Researcher: The target is methionyl-tRNA formyltransferase-like protein.

Target sequence: MEELTSILEQATAGVGSDYFYLNLDGGDPVYRERVYCYELYHQMRLRWPAQTPFYLNGEVDKARHPKMIELRDRFPKPDLLVHKPGYMAGNFAVIEVKCERASMAGIAKDLETLSFFVNEFGYQRAIYLIYGDAAMATLKQVQEVAQNMGDPGPIEYWAHVAPDTAAAPI

Starting minibinder: GLSPKERRKAEANYQANKARAFFRWALRKAMKKAGIGKNHPAVRKSVRKFLQIIKEYLAAAADDADADTDVSDDDVDAFVNNFL

Predicted starting complex, target first:
Amino acid sequence: MEELTSILEQATAGVGSDYFYLNLDGGDPVYRERVYCYELYHQMRLRWPAQTPFYLNGEVDKARHPKMIELRDRFPKPDLLVHKPGYMAGNFAVIEVKCERASMAGIAKDLETLSFFVNEFGYQRAIYLIYGDAAMATLKQVQEVAQNMGDPGPIEYWAHVAPDTAAAPI
Amino acid sequence: GLSPKERRKAEANYQANKARAFFRWALRKAMKKAGIGKNHPAVRKSVRKFLQIIKEYLAAAADDADADTDVSDDDVDAFVNNFL
Repeated sequence: MEELTSILEQATAGVGSDYFYLNLDGGDPVYRERVYCYELYHQMRLRWPAQTPFYLNGEVDKARHPKMIELRDRFPKPDLLVHKPGYMAGNFAVIEVKCERASMAGIAKDLETLSFFVNEFGYQRAIYLIYGDAAMATLKQVQEVAQNMGDPGPIEYWAHVAPDTAAAPI
Repeated sequence: GLSPKERRKAEANYQANKARAFFRWALRKAMKKAGIGKNHPAVRKSVRKFLQIIKEYLAAAADDADADTDVSDDDVDAFVNNFL
């Protein structure tokens, strides 16, 4: 899916401040990753080509065998997938989203998920999208964690540093 | 198009391949942590249990109550030598 880079740039530029920040009763803004992710998904869907076999998420697990259900529940669940459901060759992109206040343990878990999808599950692109005013500083920490893990594979690192502006690869 | 039965088999094969990729990844991680190799008895036992689950799943998806779900040593060897 050649359009994904452009879609992601345009969709991130469509994330307004009310979805980039969550205001709490007049206090300082905080980040709520689920709110950001739902808005990013919506903005990507608005720009999704009508004539593409690729889905943004859209996988429905129909497994009914008890032990397959148990395994399914342990399978990593990234924030966004770009794929053709049911086709291994259609595994195009995996995207993890994290706010700038991510813990080191959360970063390591996200990097393991991205590595699994690109190195083991045949995904062509792995994208780690960090958002927040200090996203660039957090991405330096992310890259240090990645190096300490023994290089998790080809991961694209994207920074989204402000609402209403496009994210960009670093 | 595929018939309904052919679609169920294709979906089941996809889910089995997804499960194989996940199991390999998780098993390699556990092996590294424990410092054991692919021929260790615990590894082979884990592979046998996993392959039995996959055989049962594929048999159920094919509506084949007579399918042999027993896992042979050759099945384990193939997984360990060619996939793990």

Modeller: Every structure and change in binding described here is predicted, not measured.

Researcher: What do p.Asn17Gln and p.Lys18Phe do in the binder's first helix?

Modeller: They bring a large predicted gain, and both enter the parent sequence. Gln17 keeps the contact with target Met88. Position 18 trades a salt bridge to target Glu59 for a ring nestled among target Val60, Phe75, Pro76, Phe116, Phe117 and Phe121, a nonpolar patch that probably suits it better. Binder Tyr14 also gains contacts, including a hydrogen bond to target Asn91.

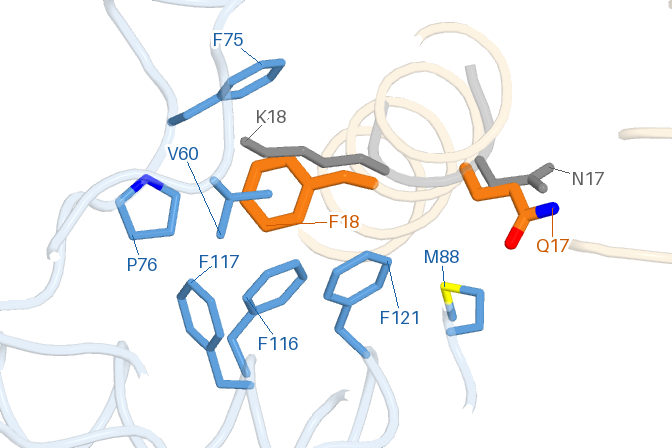
Swaps p.Asn17Gln and p.Lys18Phe, with old side chains gray, new ones orange, and target residues, including Phe75, Met88 and Phe116, blue. Only one of the repeated predictions is pictured each time, with dashes for its possible hydrogen bonds; the text counts only contacts that most of the models share.

Researcher: And p.Phe18Tyr with p.Phe22Leu?

Modeller: That is a large predicted loss. Tyr18 loses target Phe75, Pro76 and Phe117, while Leu22 loses target Arg74 and Pro76. An added hydroxyl and a smaller side chain may each fit this patch poorly, but the trial cannot separate them.

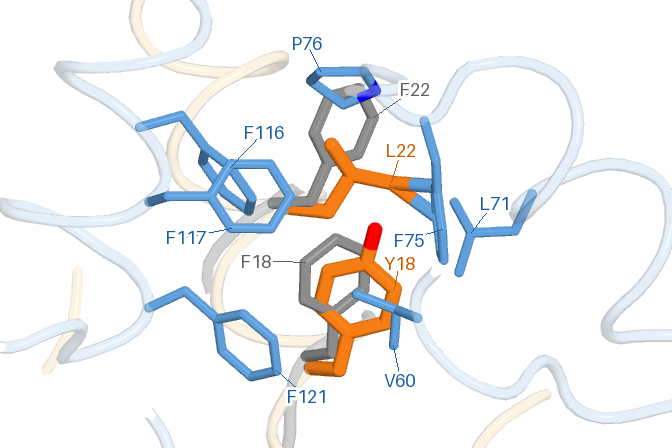
Swaps p.Phe18Tyr and p.Phe22Leu beside target Phe75, Pro76 and Phe116.

Researcher: What about p.Ala10Arg, earlier in that helix?

Modeller: The calculation favors it, and it is carried forward. Alanine only grazes target Gly86, whereas arginine lies against both Gly86 and Tyr87, so its reach probably helps.

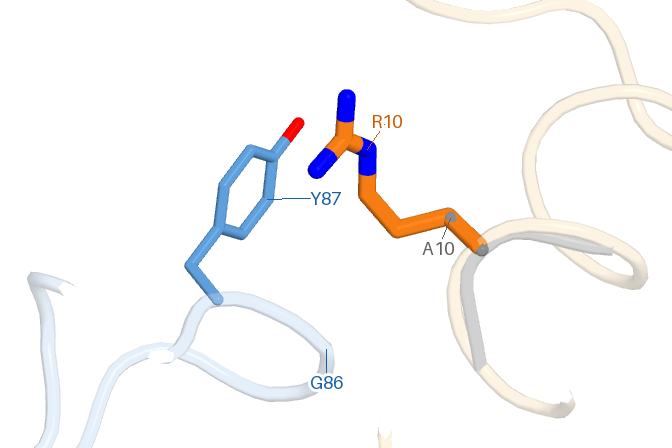
Swap p.Ala10Arg with target Gly86 and Tyr87.

Researcher: How does p.Arg10Trp compare?

Modeller: It is predicted to be harmful, so Arg10 stays. Tryptophan meets the same target residues, but binder Tyr14 loses its close fit against target Asn91. Bulk alone seems insufficient.

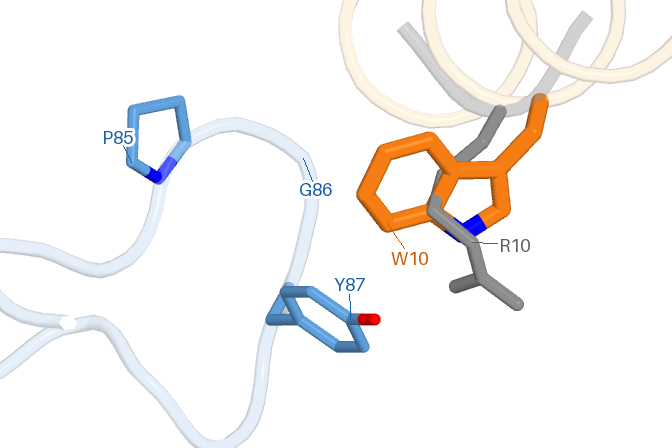
Swap p.Arg10Trp near target Pro85, Gly86 and Tyr87.

Researcher: What if p.Gln17Asn restores the starting residue?

Modeller: Predicted binding is about the same, and Gln17 stays. The shorter asparagine only brushes target Met88 and Phe121, which suggests that Phe18 supplies most of the first trial's gain.

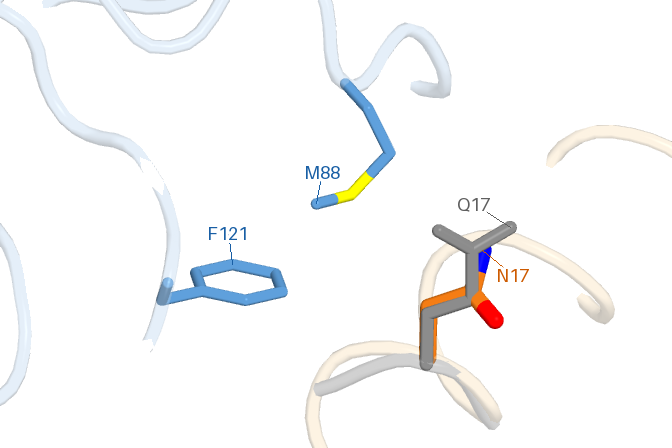
Swap p.Gln17Asn with target Met88 and Phe121.

Researcher: And p.Phe83Glu, in the binder's third helix?

Modeller: It is predicted to be harmless, but is not kept. Neither residue makes lasting contact with the target. The salt bridge from binder Arg24 to target Glu120 disappears without evident cost.

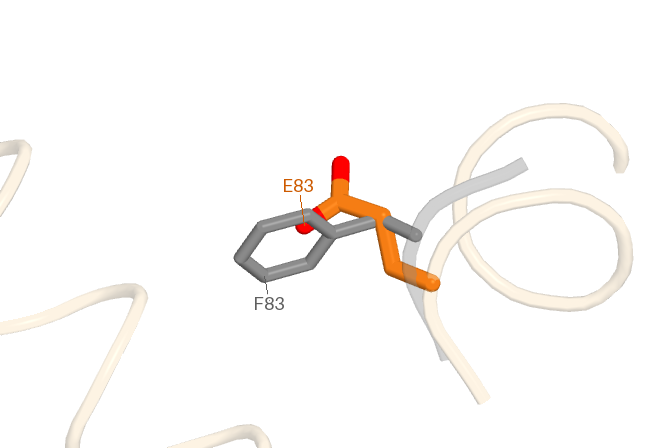
Swap p.Phe83Glu, with no target residue close enough to draw.

Researcher: Back in the first helix, what of p.Tyr14Thr with p.Arg24His?

Modeller: The calculation strongly disfavors the pair. In the parent sequence, Tyr14 touches target Val60, Gly86, Tyr87, Met88 and Phe121 and hydrogen-bonds to Asn91, while binder Arg24 pairs with target Glu120. The variant cannot be placed reliably on the target, so its contacts are unknown. Losing the tyrosine ring is a plausible cause.

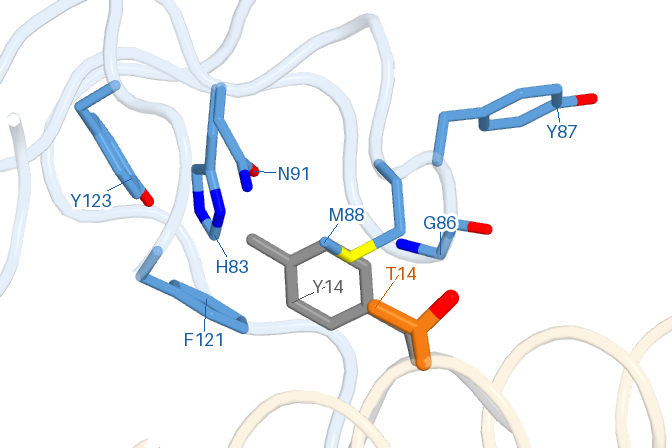
Swap p.Tyr14Thr with target Tyr87, Met88, Asn91 and Phe121.

Researcher: What does p.Phe50Val do in the second helix?

Modeller: The prediction is essentially unchanged, and Phe50 stays. Valine still rests against target Leu71, so a ring seems unnecessary here.

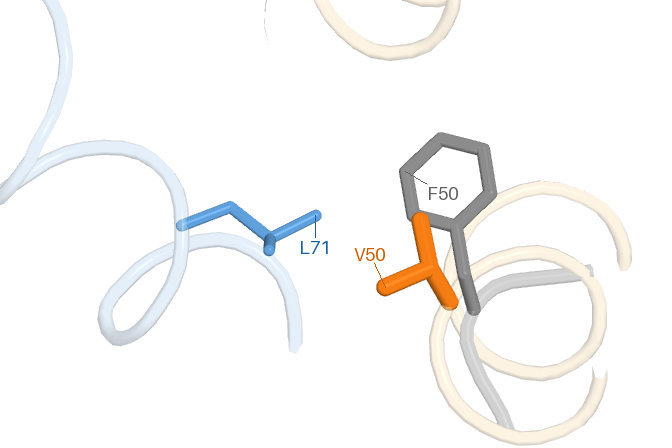
Swap p.Phe50Val beside target Leu71.

Researcher: And p.Arg24Tyr with p.Ala60Gly?

Modeller: Together they give a predicted loss. Tyr24 forfeits the salt bridge to target Glu120, Gly60 loses a faint contact with target His65, and binder Tyr14 leaves target Val60. Since that bridge also vanishes harmlessly with p.Phe83Glu, it may not be the whole explanation; glycine could also loosen the second helix.

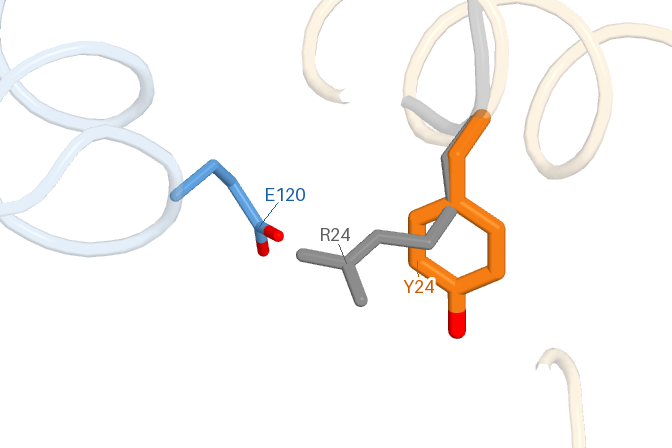
Swap p.Arg24Tyr near target Glu120.

Researcher: How do p.Arg10Met and p.Phe22Gln fare?

Modeller: They are predicted to be very harmful. Met10 keeps target Tyr87 but loses Gly86. Gln22 hydrogen-bonds to the backbone of target Arg74 but loses Pro76. A polar amide probably replaces the ring poorly, though either swap could contribute.

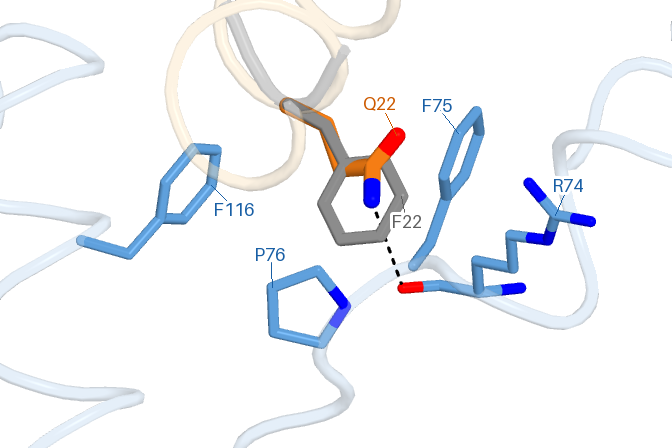
Swap p.Phe22Gln with target Arg74, Phe75, Pro76 and Phe116.

Researcher: What about p.Ala60His alone?

Modeller: It is neutral in the calculation and is not adopted. Histidine meets target His65 more fully than alanine does, with no apparent benefit.

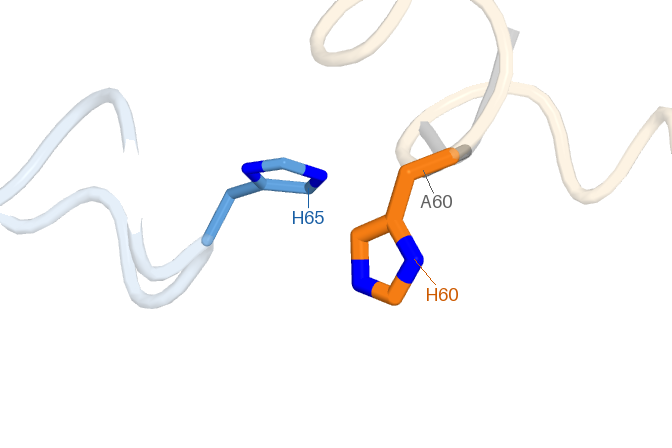
Swap p.Ala60His beside target His65.

Researcher: And p.Gln15Phe, in the first helix, with p.Ala60Glu?

Modeller: Predicted binding hardly moves, so the parent sequence stands. Phe15 keeps target Asp61 and adds Met68 and Phe75, while binder Glu60 hydrogen-bonds to target His65. Binder Tyr14 loses target Val60, which might offset these additions.

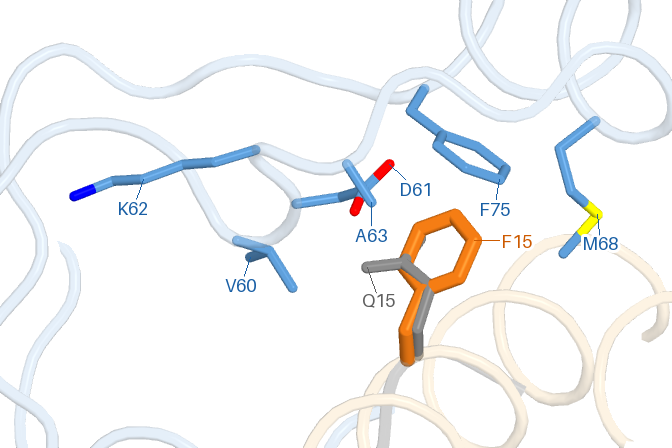
Swap p.Gln15Phe with target Asp61, Met68 and Phe75.

Researcher: What happens with p.Arg10Glu and p.Tyr14Glu?

Modeller: A large predicted loss follows. Glu10 has no stable contact with the target, and Glu14 retains only target Gly86 from tyrosine's broad footprint. Short, acidic side chains probably cannot cover this largely uncharged surface.

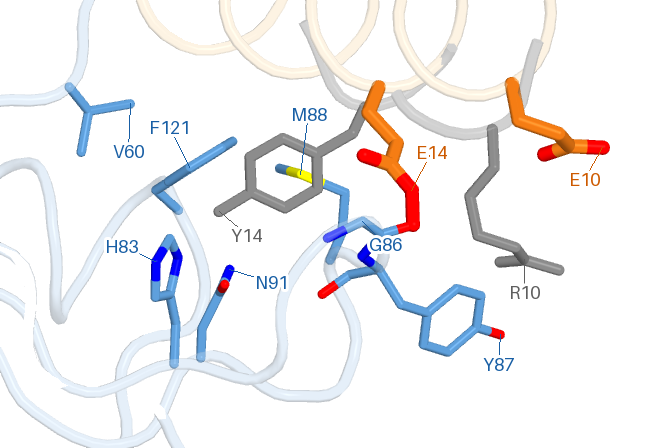
Swaps p.Arg10Glu and p.Tyr14Glu near target Gly86, Tyr87, Met88 and Asn91.

Researcher: And p.Leu2Glu, in the binder's opening loop, with p.Ala26Glu in the first helix?

Modeller: The pair is predicted to be helpful, and both join the parent sequence. Position 2 only skims target Tyr87 before and after, and position 26 has no persistent target contact, so their own contacts do not explain the result. The effect may be indirect: binder Arg10 gains hydrogen bonds to target Tyr87 and the Gly86 backbone, and binder Glu11 reaches target Val60, although binder Phe18 loses Val60 and binder Phe22 loses target Arg74.

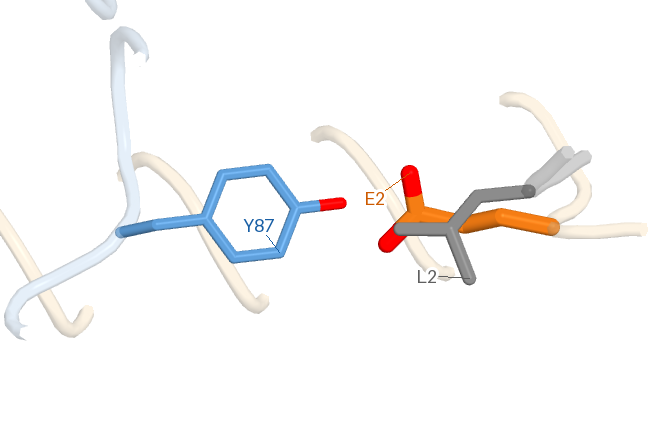
Swap p.Leu2Glu near target Tyr87.

Researcher: What do p.Ala12Ile and p.Tyr57Arg do, in the first and second helices?

Modeller: They are disfavored by the calculation. Position 12 does not engage the target with either residue. Tyr57 lies against target Ala63 and Met68, whereas arginine merely grazes target Glu70, and binder Ile53 loses target Lys67. Removing the ring is the likelier cause, though it is not isolated.

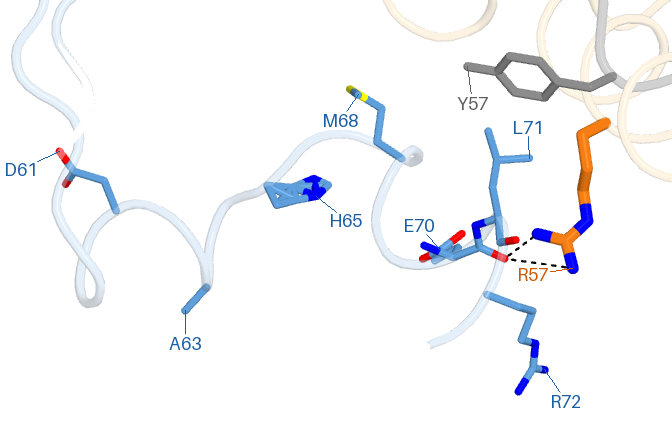
Swap p.Tyr57Arg with target Ala63, Met68 and Glu70.

Researcher: Which design ranks highest overall?

Modeller: The one carrying p.Leu2Glu, p.Ala10Arg, p.Asn17Gln, p.Lys18Phe and p.Ala26Glu. It shows a large predicted gain over the start, with a confidently modelled interface.

Its sequence: GESPKERRKREANYQAQFARAFFRWELRKAMKKAGIGKNHPAVRKSVRKFLQIIKEYLAAAADDADADTDVSDDDVDAFVNNFL

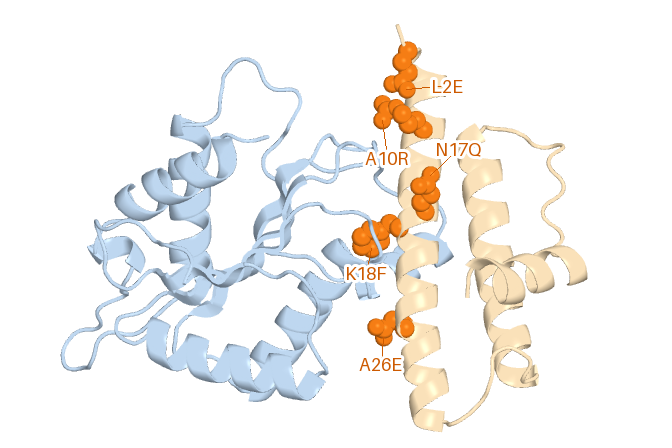
The whole final complex, with the target pale blue, the binder pale orange and side chains that differ from the start as orange spheres.

Researcher: What does this target want from a binder?

Modeller: The predictions favor an aromatic face on the binder's first helix: Phe18 and Phe22 against the target's nonpolar patch around Phe75, Pro76 and Phe116, and binder Tyr14 across target Gly86 to Met88, hydrogen-bonding to Asn91. At binder position 10 they prefer long, flexible arginine to alanine or tryptophan.

Further along, binder Trp25 covers target Phe116, while binder Arg24, Arg28 and Lys29 supply positive charge opposite target Glu120 and Glu112. In the second helix, Tyr57 seems worth keeping beside target Met68, position 50 accepts a smaller nonpolar residue, and position 60 tolerates histidine or glutamate. Binder Glu2 and Glu26 are favored as a pair, for uncertain reasons.

The predictions argue against small or acidic replacements at binder position 14, added polarity at 18, and removing the rings at 22 or 57, though each of these warnings rests on paired swaps.